The target is coenzyme PQQ synthesis protein D, a bacterial protein.

Target sequence: MPIRKQGIFVQDIGRETLLYSARERVFHVLNATAKFIWELCDGEHSIEDIEQAVRDNFSMTREYDIAGDVQRTLKFFISKGLLEN

Starting design, a nanobody, with both chains numbered sequentially: QVQLQESGGGLVQAGGSLRLSCAASGNISNIVAMGWYRQAPGKERELVAGITSSGRTVYADSVKGRFTISRDNAKNTVYLQMNSLKPEDTAVYYCAVQKYSDGLSGIYEEYWGQGTQVTVSS

Folding the sequences together gives this model.
Amino acid sequence: MPIRKQGIFVQDIGRETLLYSARERVFHVLNATAKFIWELCDGEHSIEDIEQAVRDNFSMTREYDIAGDVQRTLKFFISKGLLEN
Amino acid sequence: QVQLQESGGGLVQAGGSLRLSCAASGNISNIVAMGWYRQAPGKERELVAGITSSGRTVYADSVKGRFTISRDNAKNTVYLQMNSLKPEDTAVYYCAVQKYSDGLSGIYEEYWGQGTQVTVSS
Repeated sequence: MPIRKQGIFVQDIGRETLLYSARERVFHVLNATAKFIWELCDGEHSIEDIEQAVRDNFSMTREYDIAGDVQRTLKFFISKGLLEN
Repeated sequence: QVQLQESGGGLVQAGGSLRLSCAASGNISNIVAMGWYRQAPGKERELVAGITSSGRTVYADSVKGRFTISRDNAKNTVYLQMNSLKPEDTAVYYCAVQKYSDGLSGIYEEYWGQGTQVTVSS
């Protein structure tokens, strides 16, 4: 179950969210969908739970690969040091 | 691909000023943030300043009040005005951009410039 790393400063800026990691000395900009997934990385949601939450909260046209998008997003968070190991 | 061209580095005495520029070209659609990082010899690369497409900024504590990041959206260019320079500001300065990839979440890819040397003598 994914868990957000501690010590990440968050600024919401309209449809975007800026994350600043003082420890990693980098910043990241997330869109609304990525921020939604990031917030669900609380140690209480499985990957499947996150996939279902995205389906429930975002309108999709045609057969969008939500599972693939969520998995790529979580892998991105890991690669950027935004999740606990 | 996005290409980044940095300019404005050089040698300056402590207390002096420099202005760095970074122009983005190529496939520049969906650039959502631009920023400056620096790396001194024997140290890890660190954020200096970042700016989003909406104009929100972030600064490292060590440069707040001395450095100002700005963006010219028409030219796809980011600037770093560096005032009151100190010897500890000596580093290679890198421009970076974040460009959204395809997909629902809109996670980003990073593109980096080659770096420009800033040397602050006492």

Everything here is computed: the structures are models, the effects on binding are predictions, and nothing was measured in a laboratory.

The first variant makes two neighboring replacements in the binder's CDR1, V32→E and A33→V. It is expected to be a much weaker binder than the starting design, which remains the best design so far. Before the change, V32 packs against the target's V29 and A33 against its F27. Afterwards the model finds no placement it trusts, so there are no new contacts to read. A likely reason is that E32 puts a negative charge where an apolar side chain had met an apolar valine.

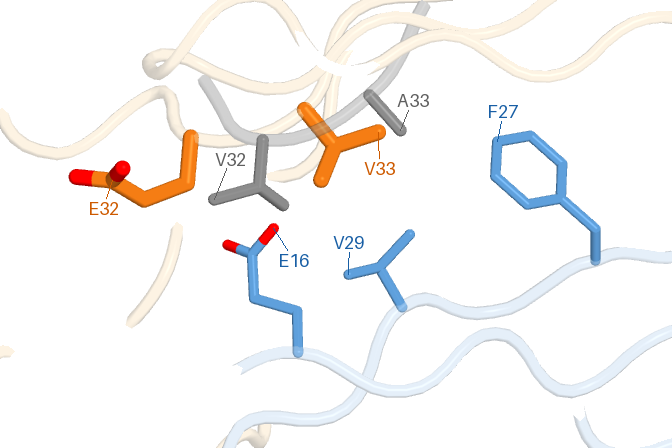
Binder replacements V32→E and A33→V near target residues E16, F27 and V29, with the old side chains in gray, the new ones in orange and the target in blue. These views use one predicted model apiece and draw its polar contacts as dashes; the text goes by what most predictions agree on, which may be fewer bonds.

The next variant combines M34→F in CDR1 with G50→L in CDR2. The prediction is a weaker binder, so neither replacement is kept. Both original residues only brush the target's F27. F34 holds no lasting contact, and L50 gains just a light touch on L18 and V29. Meanwhile, A33 loses F27, Y37 loses V26 and E46 loses R25. Perhaps the larger side chains disturb their neighbors without earning contacts of their own.

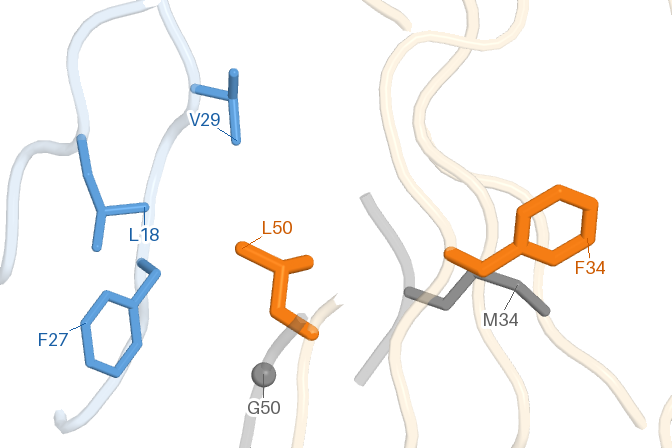
Binder replacements M34→F and G50→L near target residues L18, F27 and V29.

Two CDR3 positions change next: Y100→L and E110→Q. This variant is expected to bind about as well as the best design so far, which stays in place. Y100 had packed on the target's N31 and hydrogen-bonded to its backbone; L100 makes no lasting contact. Q110, being uncharged, cannot keep E110's salt bridge with K80. The binder's V32 does gain packing on E16, but the contacts don't show why such losses cost so little.

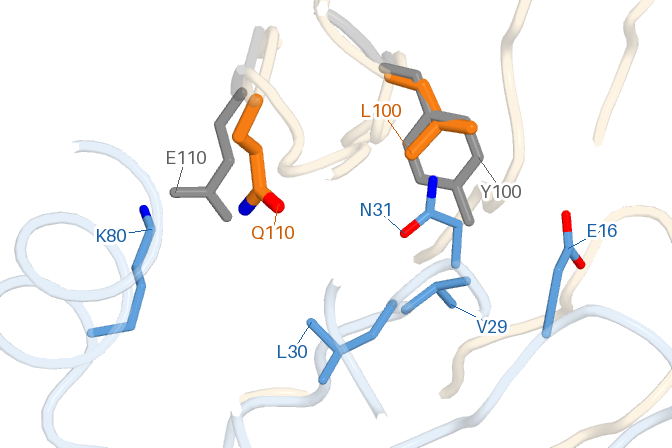
Binder replacements Y100→L and E110→Q near target residues E16, V29, L30, N31 and K80.

A33→T in CDR1 is now paired with Y108→S in CDR3. The pair is expected to be a weaker binder and is set aside. T33 still packs on the target's F27 and adds V29. Y108, however, had packed on H28, F76 and K80 and hydrogen-bonded to H28, whereas S108 only grazes H28, V29 and F76. The loss of a large aromatic side chain may explain the result, though the two replacements are not tested apart.

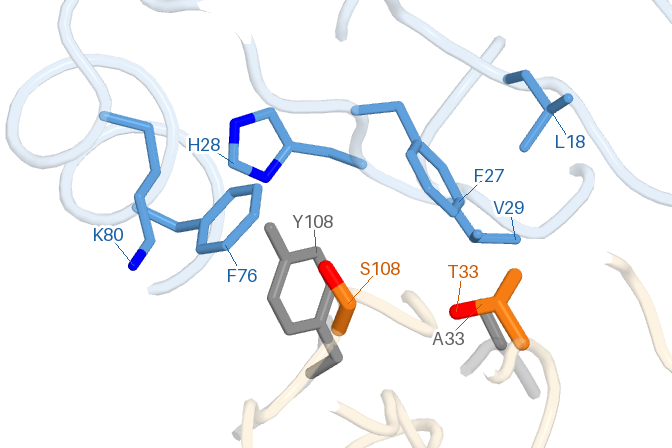
Binder replacements A33→T and Y108→S near target residues L18, F27, H28, V29, F76 and K80.

Another CDR3 pair follows, S105→G with Y108→D. Again a weaker binder is expected, and the best design so far is unchanged. The side chain of S105 had hydrogen-bonded to the target's D69 and T73; G105 has no side chain to do so and keeps only a backbone hydrogen bond, now with A34. D108 still bonds to H28 and packs on H28 and F76, but loses K80. Elsewhere, the binder's E44 gains a salt bridge with R25.

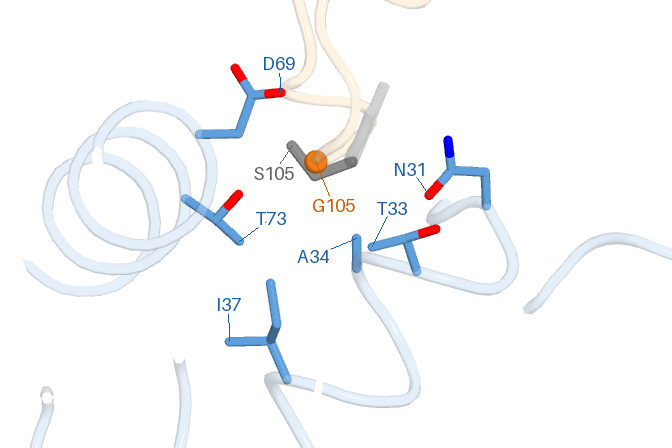
Binder replacement S105→G near target residues N31, T33, A34, I37, D69 and T73.

The same Y108→D is then joined by S105→T. This variant is expected to be a stronger binder than the starting design, and it becomes the best design so far. T105 keeps its hydrogen bond to the target's T73 and packs on T33, A34 and T73, though it gives up D69. D108 bonds to H28 and packs on F76. Since the previous variant differs only at position 105, the comparison isolates a predicted advantage of threonine over glycine there, in keeping with a side chain that offers both a hydroxyl and some apolar surface.

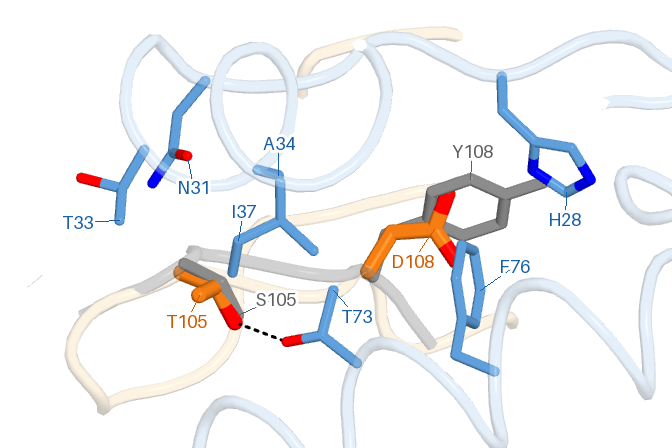
Binder replacements S105→T and Y108→D near target residues H28, N31, T33, A34, I37, T73 and F76.

On this new background, Q98→I and L104→Y are introduced in CDR3. The result is expected to be a much weaker binder, and both are dropped. Q98's side chain had hydrogen-bonded to the backbone of the target's F27; I98 packs on F27 instead. Y104 still packs on T33, M60 and Y64 and adds F58, while T105 loses its packing on T73. The contacts don't account for so large a drop, although tyrosine's greater bulk at 104 may be hard to accommodate.

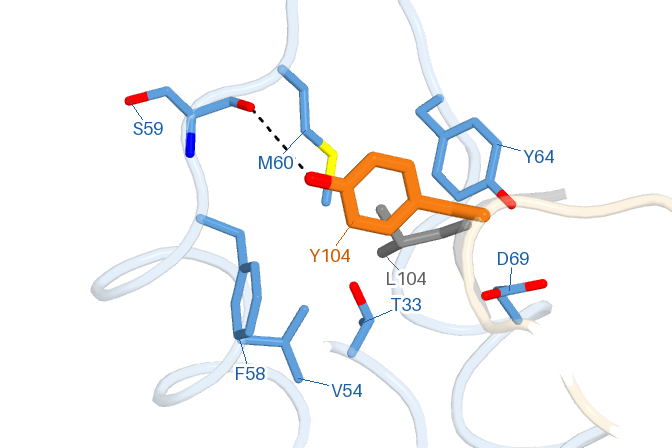
Binder replacement L104→Y near target residues T33, V54, F58, S59, M60, Y64 and D69.

The following variant carries G50→E in CDR2 and Y100→R in CDR3. It, too, is expected to be a much weaker binder, so the best design so far stands. G50 lies close to the target's F27, while Y100 packs on E16 and N31 and hydrogen-bonds to both. With the replacements, the model settles on no trustworthy placement. A charge at position 50, beside an aromatic ring, is one plausible cause, but R100 cannot be cleared.

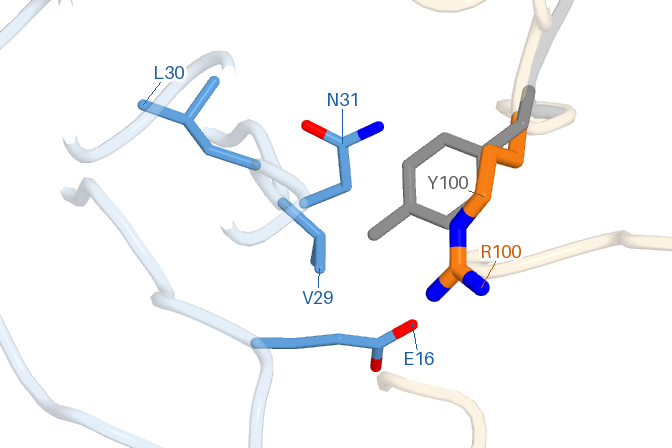
Binder replacement Y100→R, laid onto the earlier design's pose, near target residues E16, V29, L30 and N31.

Next come I107→V and D108→S, side by side in CDR3. Together they are expected to give a weaker binder, and neither is carried forward. V107 exchanges packing on the target's T73 for L30 and keeps F76. S108 bonds to the backbone of V29 but loses D108's contacts with H28 and F76. Losing aspartate's negative charge beside a histidine, which can be positively charged, may matter here. The salt bridge between the binder's E44 and R25 also disappears.

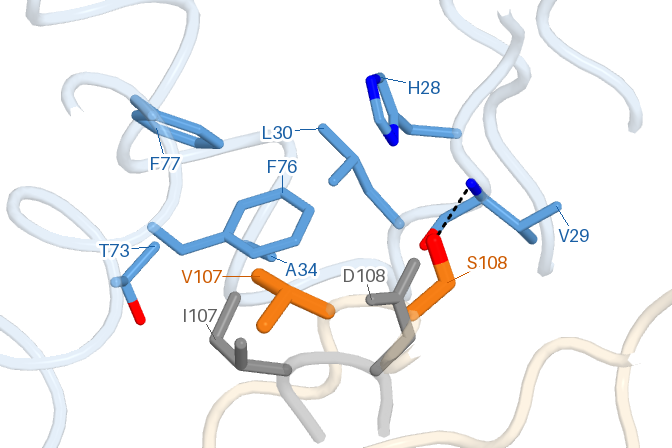
Binder replacements I107→V and D108→S near target residues H28, V29, L30, A34, T73, F76 and F77.

I107→V returns, this time with Y100→L. The pair is expected to be a stronger binder, and both replacements enter the best design so far. L100 gives up tyrosine's hydrogen bonds to the target's E16 and N31 but packs on E16, V29 and L30; V107 packs on L30 and F76. An apolar leucine plausibly suits the apolar V29 and L30. The binder's G106 also gains backbone hydrogen bonding with N31. The credit belongs to the pair, as neither replacement is tested alone.

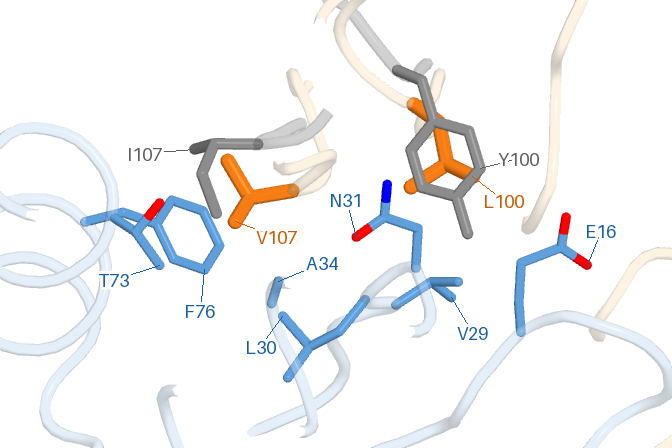
Binder replacements Y100→L and I107→V near target residues E16, V29, L30, N31, A34, T73 and F76.

L104→I and D108→L are tried together next. A much weaker binder is expected, and the best design so far is kept. L104 had packed on the target's T33, M60 and Y64, with backbone hydrogen bonds to N31 and T33; I104 retains only Y64. L108 packs on H28, V29 and F76 but loses the hydrogen bonds to H28 and V29, which its apolar side chain cannot replace. Both positions lose contacts, so the blame can't be divided.

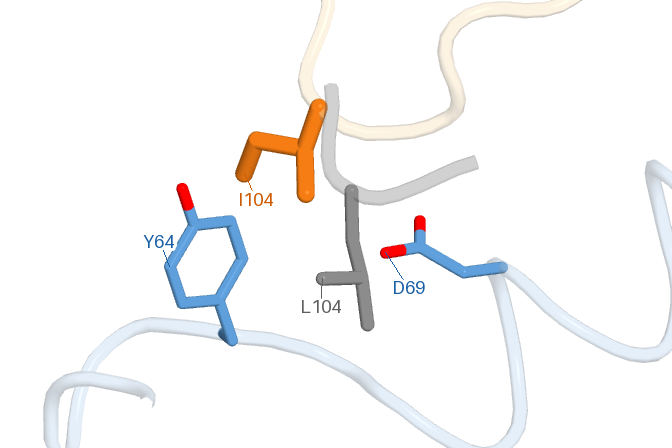
Binder replacement L104→I, with the old binder laid onto the new pose, near target residues Y64 and D69.

A33→T now reappears with I51→L in CDR2. No real change in binding is expected, and the best design so far stays as it is. T33 packs on the target's F27 just as A33 did, and L51 touches F27 as lightly as I51. These near-identical contacts fit the flat result, even though T52 loses packing on L18 and T105 on I37.

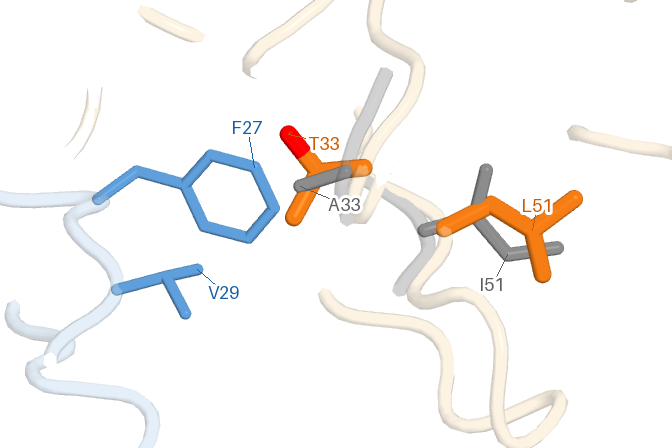
Binder replacements A33→T and I51→L near target residues F27 and V29.

The next pair is T52→V in CDR2 and Q98→L in CDR3. It is expected to be a stronger binder and becomes the best design so far. V52 keeps T52's packing on the target's I13 and L18 and adds F27; L98 loses glutamine's hydrogen bond to the F27 backbone but still packs on F27. Apolar side chains probably suit this apolar surface, though the gain can't be assigned to either one.

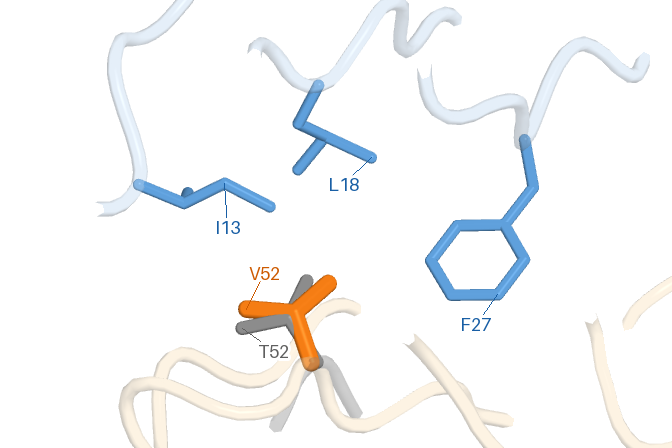
Binder replacement T52→V near target residues I13, L18 and F27.

V52→P is then combined with G106→I in CDR3. The variant is expected to be a much weaker binder and is rejected. P52 holds the target's I13 and L18 but loses F27. I106 keeps the backbone hydrogen bonds to N31 and adds packing there, yet L100 loses L30 and D108 loses F76. Isoleucine's bulk in place of glycine may upset the loop, but the listed contacts don't fully explain the size of the drop.

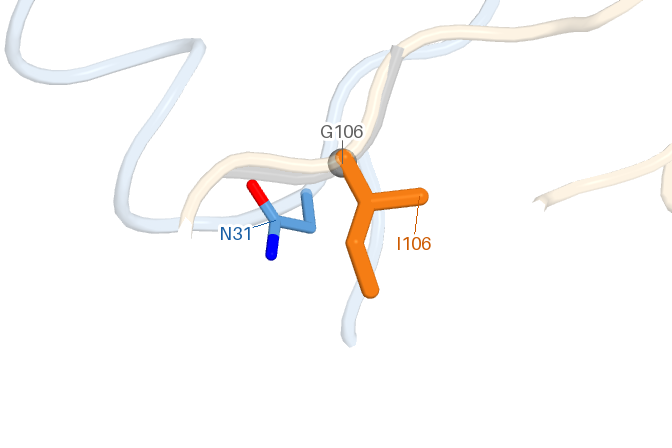
Binder replacement G106→I near target residue N31.

T105→Q and E110→Q come next, both in CDR3. This variant is expected to be a much weaker binder, and the best design so far remains. T105 had packed on the target's T33 and hydrogen-bonded to R72 and T73, while E110 held a salt bridge with K80. The model now gives no dependable placement. E110→Q came at no predicted cost alongside Y100→L, so suspicion falls on the longer glutamine at 105, without proof.

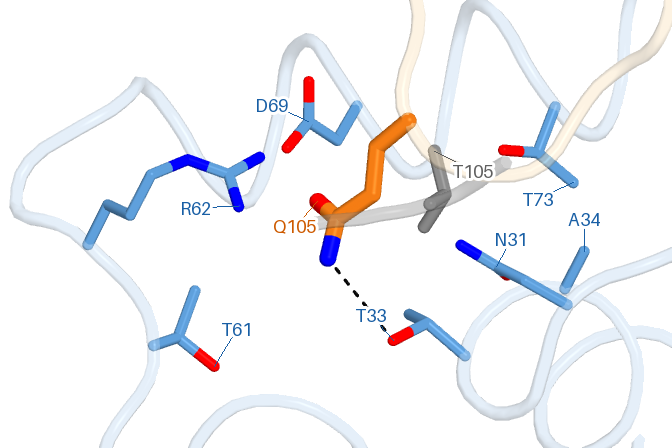
Binder replacement T105→Q near target residues N31, T33, A34, T61, R62, D69 and T73.

Position 105 changes again, T105→I, together with G103→Y. The pair is expected to be a weaker binder and is not adopted. I105 packs widely, on the target's T33, A34, I37, D69 and T73, but loses the hydrogen bonds to R72 and T73. Y103 barely reaches N31 and R72. Isoleucine has no hydroxyl, so extra packing may not repay the lost polar contacts.

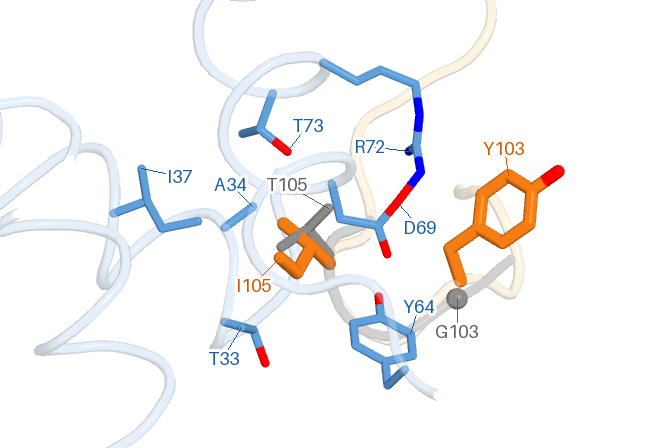
Binder replacements G103→Y and T105→I near target residues T33, A34, I37, Y64, D69, R72 and T73.

The best design overall is therefore the one carrying T52→V, Q98→L, Y100→L, S105→T, I107→V and Y108→D. It is expected to be a much stronger binder than the starting design.

Final design: QVQLQESGGGLVQAGGSLRLSCAASGNISNIVAMGWYRQAPGKERELVAGIVSSGRTVYADSVKGRFTISRDNAKNTVYLQMNSLKPEDTAVYYCAVLKLSDGLTGVDEEYWGQGTQVTVSS

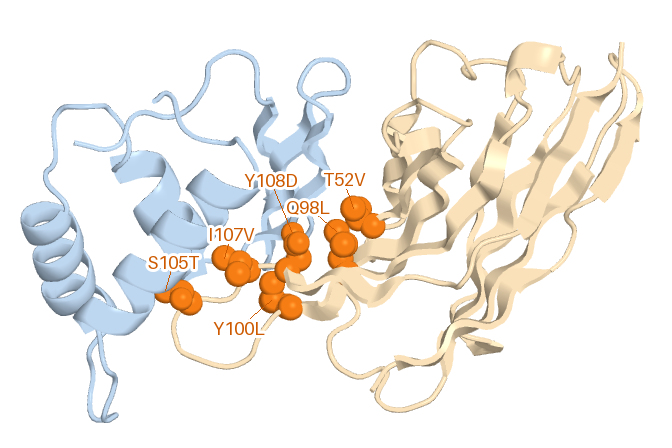
The whole final complex, with the target in pale blue, the binder in pale orange and the side chains that differ from the start as orange spheres.

For this target, the predictions favor an apolar binder surface edged with a few well-placed polar groups. V32, A33, V52, V58 and L98 meet the target's I13, L18, Y20, F27 and V29, and want modest apolar side chains; threonine at 33 is tolerated in one pairing. L100 and V107 cover V29, L30 and F76, while L104 fills the area around T33, F58 and Y64, where both tyrosine and isoleucine appear only in much weaker pairs.

Position 105 favors threonine, small and able to hydrogen-bond to R72 and T73; glycine, glutamine and isoleucine all accompany losses. Position 108 favors aspartate beside H28, provided 105 is suitable; serine and leucine there fare poorly in their pairs. E44 and E110 can pair with R25 and K80, though losing the latter contact once made no predicted difference.

It seems wise to avoid charge at 32 or 50, bulk at glycines 50 and 106, and proline at 52. Most of these cautions come from paired replacements, so they are leads to test singly, not settled rules.